# Antibody Fv variants against a PqqD family protein

Target, a PqqD family protein from Actinomycetes: MTPDSVPVPRLDVRFRNIRGQVLIARGEDALELTEAAAFVFRRIDGTRTVRRIGEELAAEYGIGADEAVTDAGDVLTHLAEAGFIGVEAPSS

Starting Fv: VH: QVQLVQSGAEVKKPGSSVKVSCKASGYEFTIYRISWVRQAPGQGLEWIGGIGAVSGYTNYNAKFQGRVTITVDKSTTTAYMELSSLRSEDTAVYFCARGYDKFLISGGDVWGQGTTVTVSS VL: DIQMTQSPSSLSASVGDRVTITCKASQSIRDFLAWYQQKPGKAPKFLIYAASKLQSGVPDRFSGSGSGTDFTLTISSLQPEDFATYFCQQDRLFPLTFGQGTKLEIK

Predicted structure:
């Protein structure tokens, strides 16, 4: 994903917080997330760009904005490749 | 420079507790998880548990559940692991490690130097 | 728990050899696998993550491959500093688990 990409939530994915374990699940497939990833995942709404999610992450965690945008893009790409989120196609 | 510096070696009696510290520097402490791993003499590596620095949420290996407490102090960027009811088989080197991935559970890319804990009667 | 089994437990090799170490997971871990090098008295050194991605500063003679349950660490031309014990670790699900280690010795 690029900073201008817009991640999209999937209706068949569940987010769980079980005694501090943060999981996302799709059918029998699951990933355990860090608290920082849960922060990013909760901001996937089909309208926020990767850049905006990364900037919000930077502000919350006190890290550099460029680093946070790169990090957000990387994890969101991994989640999309694993089938836990969608990506809105660019216009045109 | 990213660095994890652990407290010094401990000699303990069976039934007592030990608390090992892990001081982190050179990176944004809040976004990374810290894990604890031990290695008995001549043995492999065993994951004890980990903690998220912001949330304080812990995940423990069930083998240690009830005997281990992992905590963080954000103001000093220090993680702690306390192991209680020590037995001779708890003799090991205890490592802290920073998770390499900010967002997924992960193995450690930077490790502390290790803290030797010897439990002897 | 996901069990990680390494093969061989030890091997002897000469400088310049190509060596291969395997790691098998008891269930699919996709590409959530790391490799470490450990020398006596030292902390593990991080080599490879996501099955095949080299950590910064790791020589390119190291490579990782595999997906699912079967994984391989390869050293294409063994150097004197590569004699160590190597561990795999799955990082898909808690508890994180290590292989039992492979000791690589000079022949």
């Amino acid at each position: 994903m690029t900073p201008d990409s817009v991640p999209v939530p999937r209706l068949d994915v569940r987010f769980r917080n079980i005694r501090g374990q943060v999981l996302i699940a799709r059918g029998e497939d699951a990933l355990e997330l860090t608290e920082a990833a849960a922060f990013v995942f909760r901001r996937i709404d089909g309208t926020r760009t990767v850049r905006r999610i990364g900037e919000e992450l930077a502000a919350e965690y006190g890290i550099g904005a460029d680093e946070a945008v790169t990090d957000a893009g990387d994890v969101l790409t991994h989640l999309a490749e694993a089938g836990f989120i969608g990506v809105e196609a660019p216009s045109s | 420079q990213v660095q994890l510096v652990q407290s010094g070696a401990e000699v303990k009696k069976p039934g007592s507790s030990v608390k090992v510290s892990c001081k982190a520097s050179g990176y944004e402490f809040t976004i990374y998880r810290i894990s604890w791993v031990r290695q008995a003499p001549g043995q492999g590596l065993e994951w004890i548990g980990g903690i998220g620095a912001v949330s304080g949420y812990t995940n423990y290996n069930a083998k240690f559940q009830g005997r281990v407490t992992i905590t963080v102090d954000k103001s000093t960027t220090t993680a702690y692991m306390e192991l209680s009811s020590l037995r001779s088989e708890d003799t090991a080197v205890y490592f802290c490690a920073r998770g390499y991935d900010k967002f997924l559970i992960s193995g450690g890319d930077v490790w502390g130097q290790g803290t030797t804990v010897t439990v002897s009667s | 728990d996901i069990q990680m089994t390494q093969s061989p437990s030890s091997l002897s090799a000469s400088v310049g050899d190509r060596v291969t170490i395997t790691c098998k997971a008891s269930q699919s871990i996709r590409d959530f696998l790391a490799w470490y090098q450990q020398k006596p008295g030292k902390a593990p050194k991080f080599l490879i993550y996501a099955a095949s991605k080299l950590q910064s500063g790791v020589p390119d003679r190291f490579s990782g491959s595999g997906s699912g349950t079967d994984f391989t660490l390869t050293i294409s031309s063994l150097q004197p500093e590569d004699f160590a014990t190597y561990f795999c670790q799955q990082d898909r699900l808690f508890p994180l688990t290590f292989g039992q280690g492979t000791k690589l010795e000079i022949k």

The site comprised a strand and loop from Asp29 to Thr34, a turn around Gly20, and helices bearing Glu35, Tyr61, Asp71 and His78. Antibody residues are marked VH or VL, and unmarked residues belong to the target. Numbering is sequential along each chain.

The structures were computed, and every binding outcome was inferred from them rather than measured. Each trial mutated the incumbent, meaning the best design so far.

## CDR-H1 and CDR-H2, around Tyr61 and Gly20

Trial 1, VH p.Ile31Lys, replaced a side chain resting on Tyr61. What it produced was far weaker predicted binding. The variant could not be placed reliably on the target, perhaps because a charge suited this hydrophobic contact poorly.

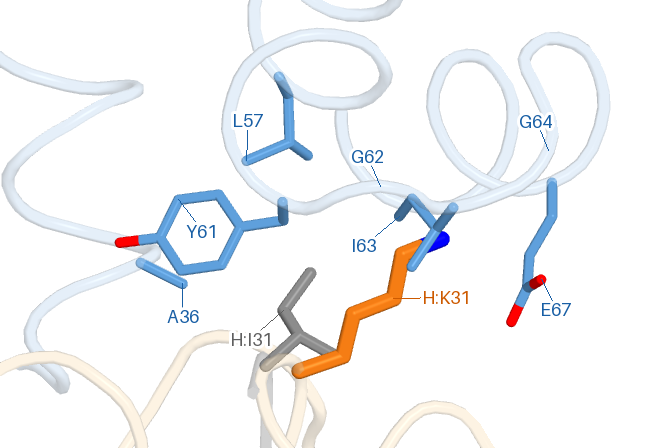
VH p.Ile31Lys overlaid on the earlier pose, with the old side chain gray, the new one orange, and target residues including Leu57, Tyr61 and Ile63 blue. In every panel, a dashed line is a polar contact in that particular model; the text follows the consensus of the predictions, so the two can differ.

Trial 2, VH p.Ile31Phe, put a ring at the same Tyr61 contact. If tested, it was expected to come out behind the incumbent. Its placement was also uncertain, but the smaller loss suggested that hydrophobic bulk was less disruptive than charge.

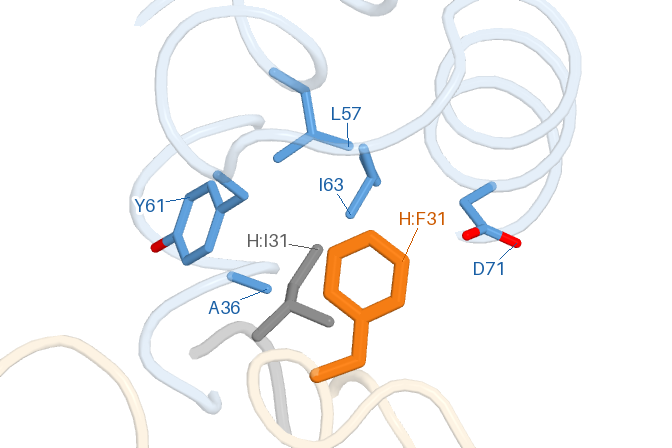
VH p.Ile31Phe with Leu57, Tyr61 and Ile63.

Trial 3, VH p.Val54His, changed another neighbour of Tyr61. When it was applied, predicted binding strengthened, and the variant became the incumbent. The histidine lay against Glu60 and Tyr61 and hydrogen-bonded to Glu60. That bond, impossible for a valine side chain, plausibly explained the gain.

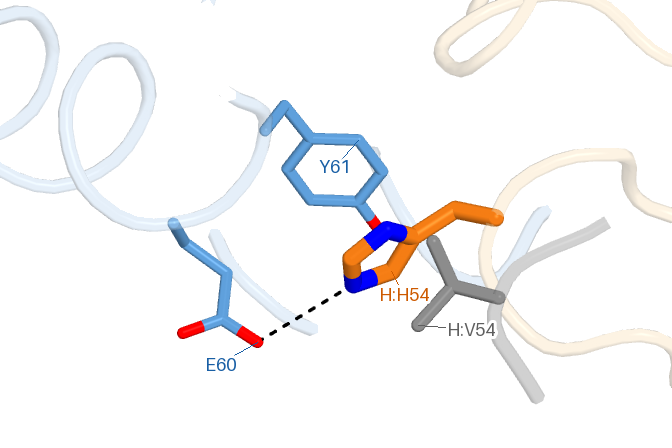
VH p.Val54His with Glu60 and Tyr61.

Trial 4, VH p.Asn59Phe, enlarged a residue that only grazed Gly20 and Gln21. Of the two designs, the better predicted binder was the incumbent, by far. The ring contacted both residues and VL Phe94 reached Gln21, but VH Ser55 lost a hydrogen bond to Glu35. The added bulk may have shifted the loop away from that polar partner.

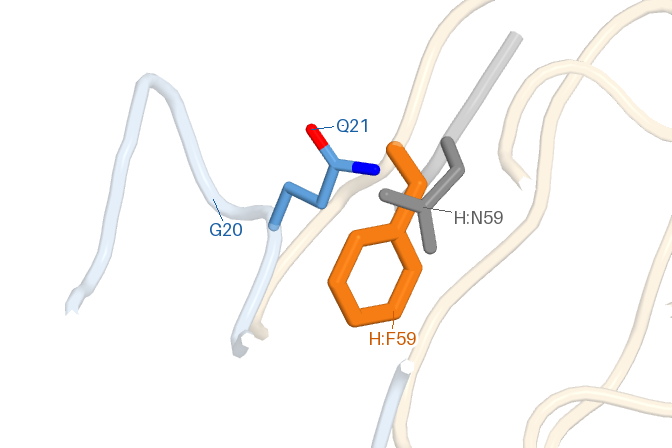
VH p.Asn59Phe with Gly20 and Gln21.

## CDR-H3, between Thr34 and the helices

Trial 5 was VH p.Phe103Lys. The phenylalanine sat among Ala36, Ala37, Leu57, Asp71 and Val75, while its backbone hydrogen-bonded to Thr34. The verdict: predicted affinity greatly diminished versus the incumbent. No dependable binding arrangement emerged, probably because burying a charge in this mostly nonpolar pocket was costly.

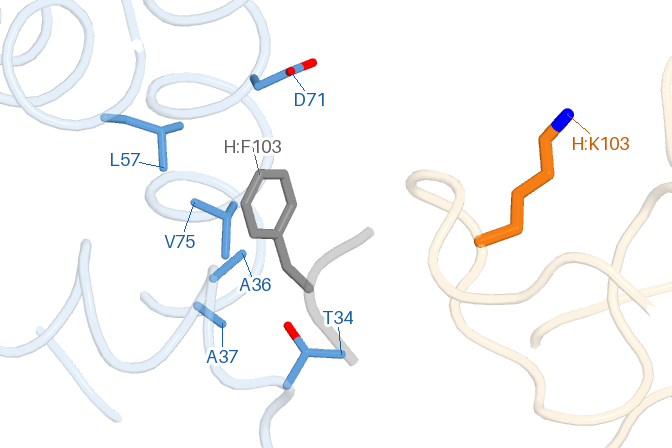
VH p.Phe103Lys overlaid on the earlier pose, with Ala37, Leu57, Asp71 and Val75.

Trial 6, VH p.Phe103Leu, offered the same pocket a smaller hydrophobic residue. The predicted outcome for target engagement was a large loss. The complex was again poorly defined, suggesting that the pocket needed the ring's size and shape as well as its hydrophobicity.

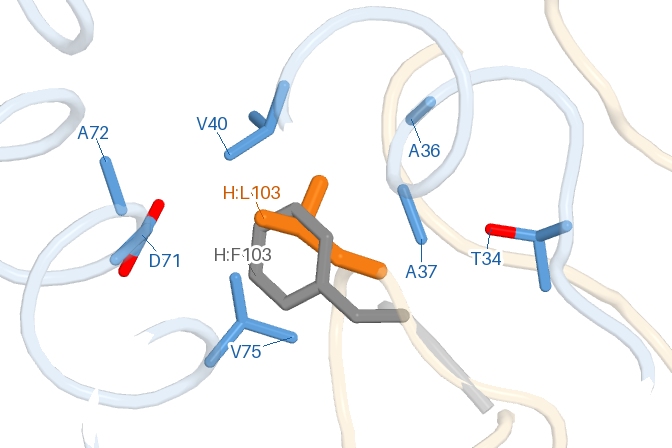
VH p.Phe103Leu with Ala36, Ala37, Val40 and Val75.

Trial 7, VH p.Leu104Asp, replaced a leucine touching Leu31 and His78. What it produced was much weaker modelled binding. The Fv found no convincing position, and a short carboxylate was presumably a poor cover for that surface.

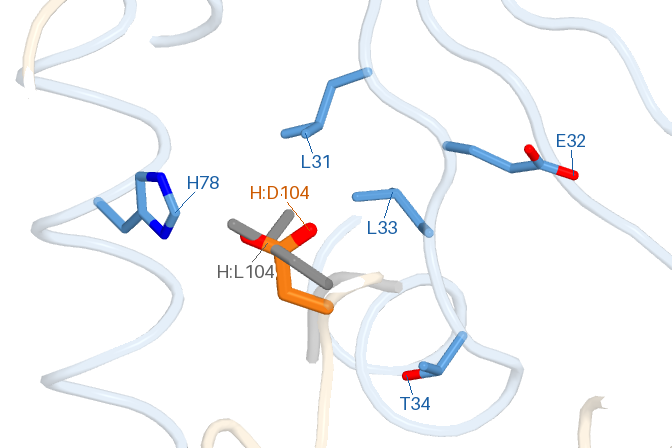
VH p.Leu104Asp with Leu31, Leu33 and His78.

Trial 8 combined VH p.Phe103Ile, in the pocket beside Val75, with VL p.Leu93Tyr, where leucine touched Glu32. The pair was expected to finish far behind the incumbent in a test. The new contacts could not be established. Neither mutation was tried alone, although losing the VH ring was the likelier cause given the earlier trials.

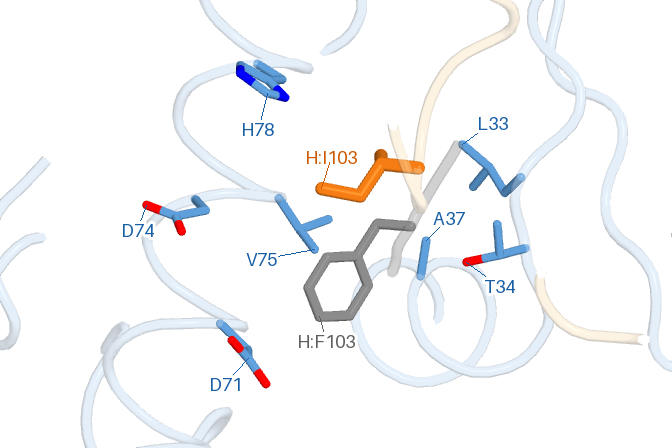
VH p.Phe103Ile with Thr34, Ala37, Asp71 and Val75.

Trial 9, VH p.Leu104Tyr, returned to the contact with Leu31 and His78. With it applied, modelled binding strengthened, and the mutation was carried forward. Tyrosine lay against Leu33 and His78 and hydrogen-bonded to the latter, so a larger ring with a polar tip seemed to fit this surface better.

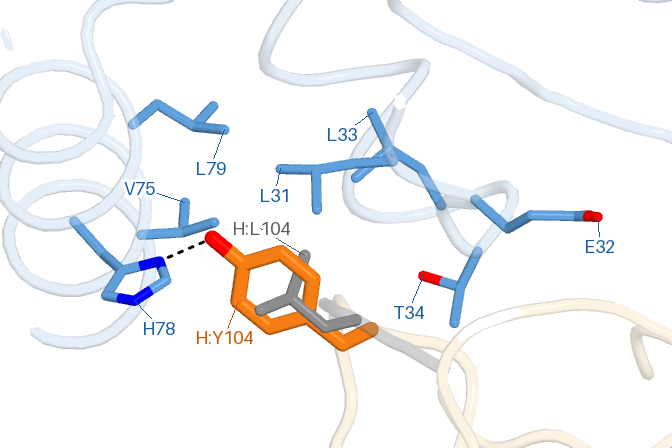
VH p.Leu104Tyr with Leu33, Val75, His78 and Leu79.

Trial 10 paired VH p.Phe103Asp, in the pocket, with VH p.Ile105Arg, where isoleucine rested on Glu32 and Leu33. Between variant and incumbent, the incumbent was much the better predicted binder. No trustworthy complex resulted. An acid near Asp71 was a plausible culprit, but the arginine's share could not be separated.

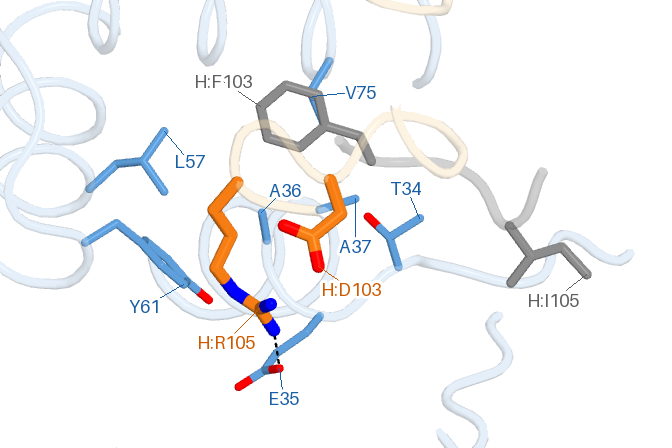
VH p.Phe103Asp and VH p.Ile105Arg with Thr34, Ala37, Leu57 and Val75.

Trial 11, VH p.Tyr104Gln, removed the ring that touched Leu33 and bonded to His78. Its status: computed affinity sharply diminished. Glutamine merely brushed Thr34, and VH Phe103 lost its backbone-to-backbone hydrogen bond with that residue. The tyrosine had apparently helped hold its neighbour in place.

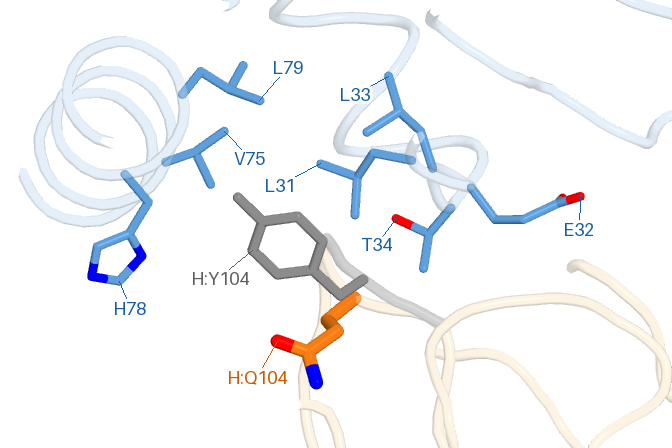
VH p.Tyr104Gln with Leu33, Thr34 and His78.

## The rim, at Arg19 and Ile63

Trial 12, VH p.Thr58Ala, trimmed a residue in marginal contact with Arg19. The computed outcome for engagement was an improvement, giving a new incumbent. Alanine made no consistent target contact, while VL Phe94 gained one with Gln21. That contact had also appeared in trial 4, so the contacts did not clearly explain the gain.

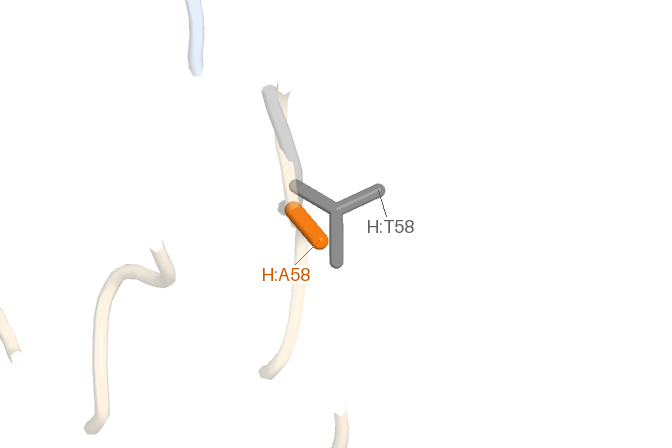
VH p.Thr58Ala, with no target residue near enough to draw.

Trial 13, VH p.Glu28Thr, altered the residue lying against Ile63. What it produced was essentially unaltered predicted binding, and the incumbent kept its glutamate. Threonine also touched Ile63, which suggested that the charge mattered little there.

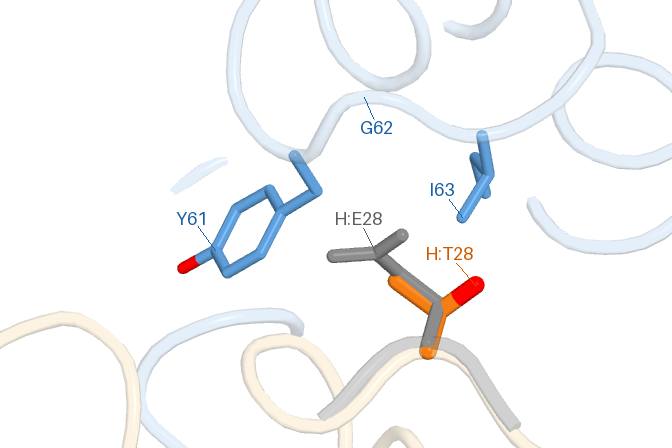
VH p.Glu28Thr with Tyr61, Gly62 and Ile63.

## Along Glu32 to Glu35

Trial 14 was VH p.Tyr104Ile. In the incumbent's model, the tyrosine now contacted Leu33, Val75, His78 and Leu79. If tested, the variant was expected to trail far behind. Isoleucine retained only His78, and VH Lys102 stopped packing against Asp71. The branched side chain was probably too short to span the patch.

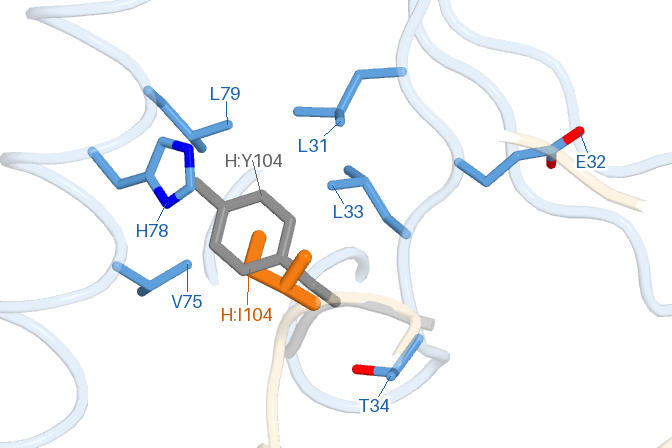
VH p.Tyr104Ile with Leu33, Val75, His78 and Leu79.

Trial 15, VH p.Ile105Glu, changed the residue covering Glu32 and Leu33. When it was applied, predicted binding weakened greatly. Both contacts persisted and VL Phe32 gained one with His78, but VH His54 no longer packed against Glu60. Repulsion between the new carboxylate and Glu32 was a likely reason for the loss.

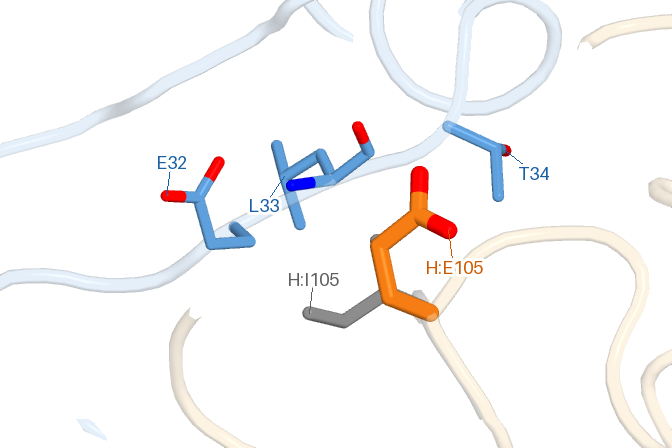
VH p.Ile105Glu with Glu32, Leu33 and Thr34.

Trial 16 combined VH p.Tyr57Asn with VL p.Phe94Thr. The tyrosine had touched Arg19 and Gly20, and the phenylalanine Gln21 and Glu32. Of the two designs, the better predicted binder was the variant, and both mutations were kept. VH Asn57 preserved the old contacts and hydrogen-bonded to Glu35, while VL Thr94 hydrogen-bonded to Gln21 and Glu32. VH Ile105 gained a backbone-to-backbone bond with Glu32, although VL Leu93 lost contact with it. Smaller polar residues seemed to suit this polar edge, but neither mutation could be credited alone.

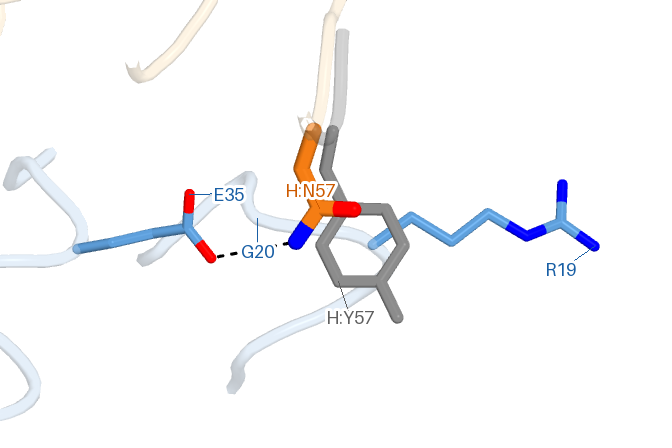
VH p.Tyr57Asn with Arg19, Gly20 and Glu35.

## The whole interface

The best design carried VH p.Val54His, p.Tyr57Asn, p.Thr58Ala and p.Leu104Tyr, together with VL p.Phe94Thr. It was predicted to bind far better than the start, through a confidently modelled interface.

Its sequence: VH: QVQLVQSGAEVKKPGSSVKVSCKASGYEFTIYRISWVRQAPGQGLEWIGGIGAHSGNANYNAKFQGRVTITVDKSTTTAYMELSSLRSEDTAVYFCARGYDKFYISGGDVWGQGTTVTVSS VL: DIQMTQSPSSLSASVGDRVTITCKASQSIRDFLAWYQQKPGKAPKFLIYAASKLQSGVPDRFSGSGSGTDFTLTISSLQPEDFATYFCQQDRLTPLTFGQGTKLEIK

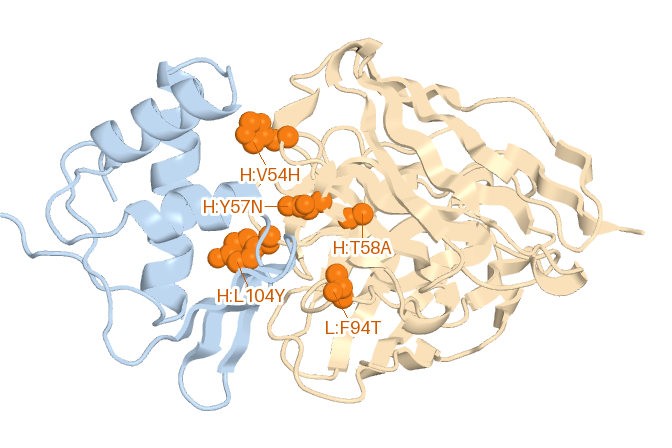
The final complex, with the target pale blue, the Fv pale orange, and side chains differing from the start as orange spheres.

The predictions favored an aromatic centre, with VH Phe103 in the pocket beside Leu57 and Val75, and VH Tyr104 across Leu33, His78 and Leu79. Isoleucine was preferred to the alternatives tried at VH 31 and VH 105. Around that centre, they favored hydrogen-bonding side chains: VH His54 for Glu60 and, as a pair, VH Asn57 and VL Thr94 for Glu35, Gln21 and Glu32. Alanine was preferred at VH 58, while VH 28 accepted either residue tried. Salt bridges from VH Lys102 to Glu67 and Asp71, and from VL Arg30 and VL Arg92 to Asp29, appeared in both the starting and final models, but those positions were never varied.

The changes to avoid, on these predictions, were charges at the hydrophobic contacts, nonaromatic residues at VH 103 or VH 104, and phenylalanine at VH 31 or VH 59.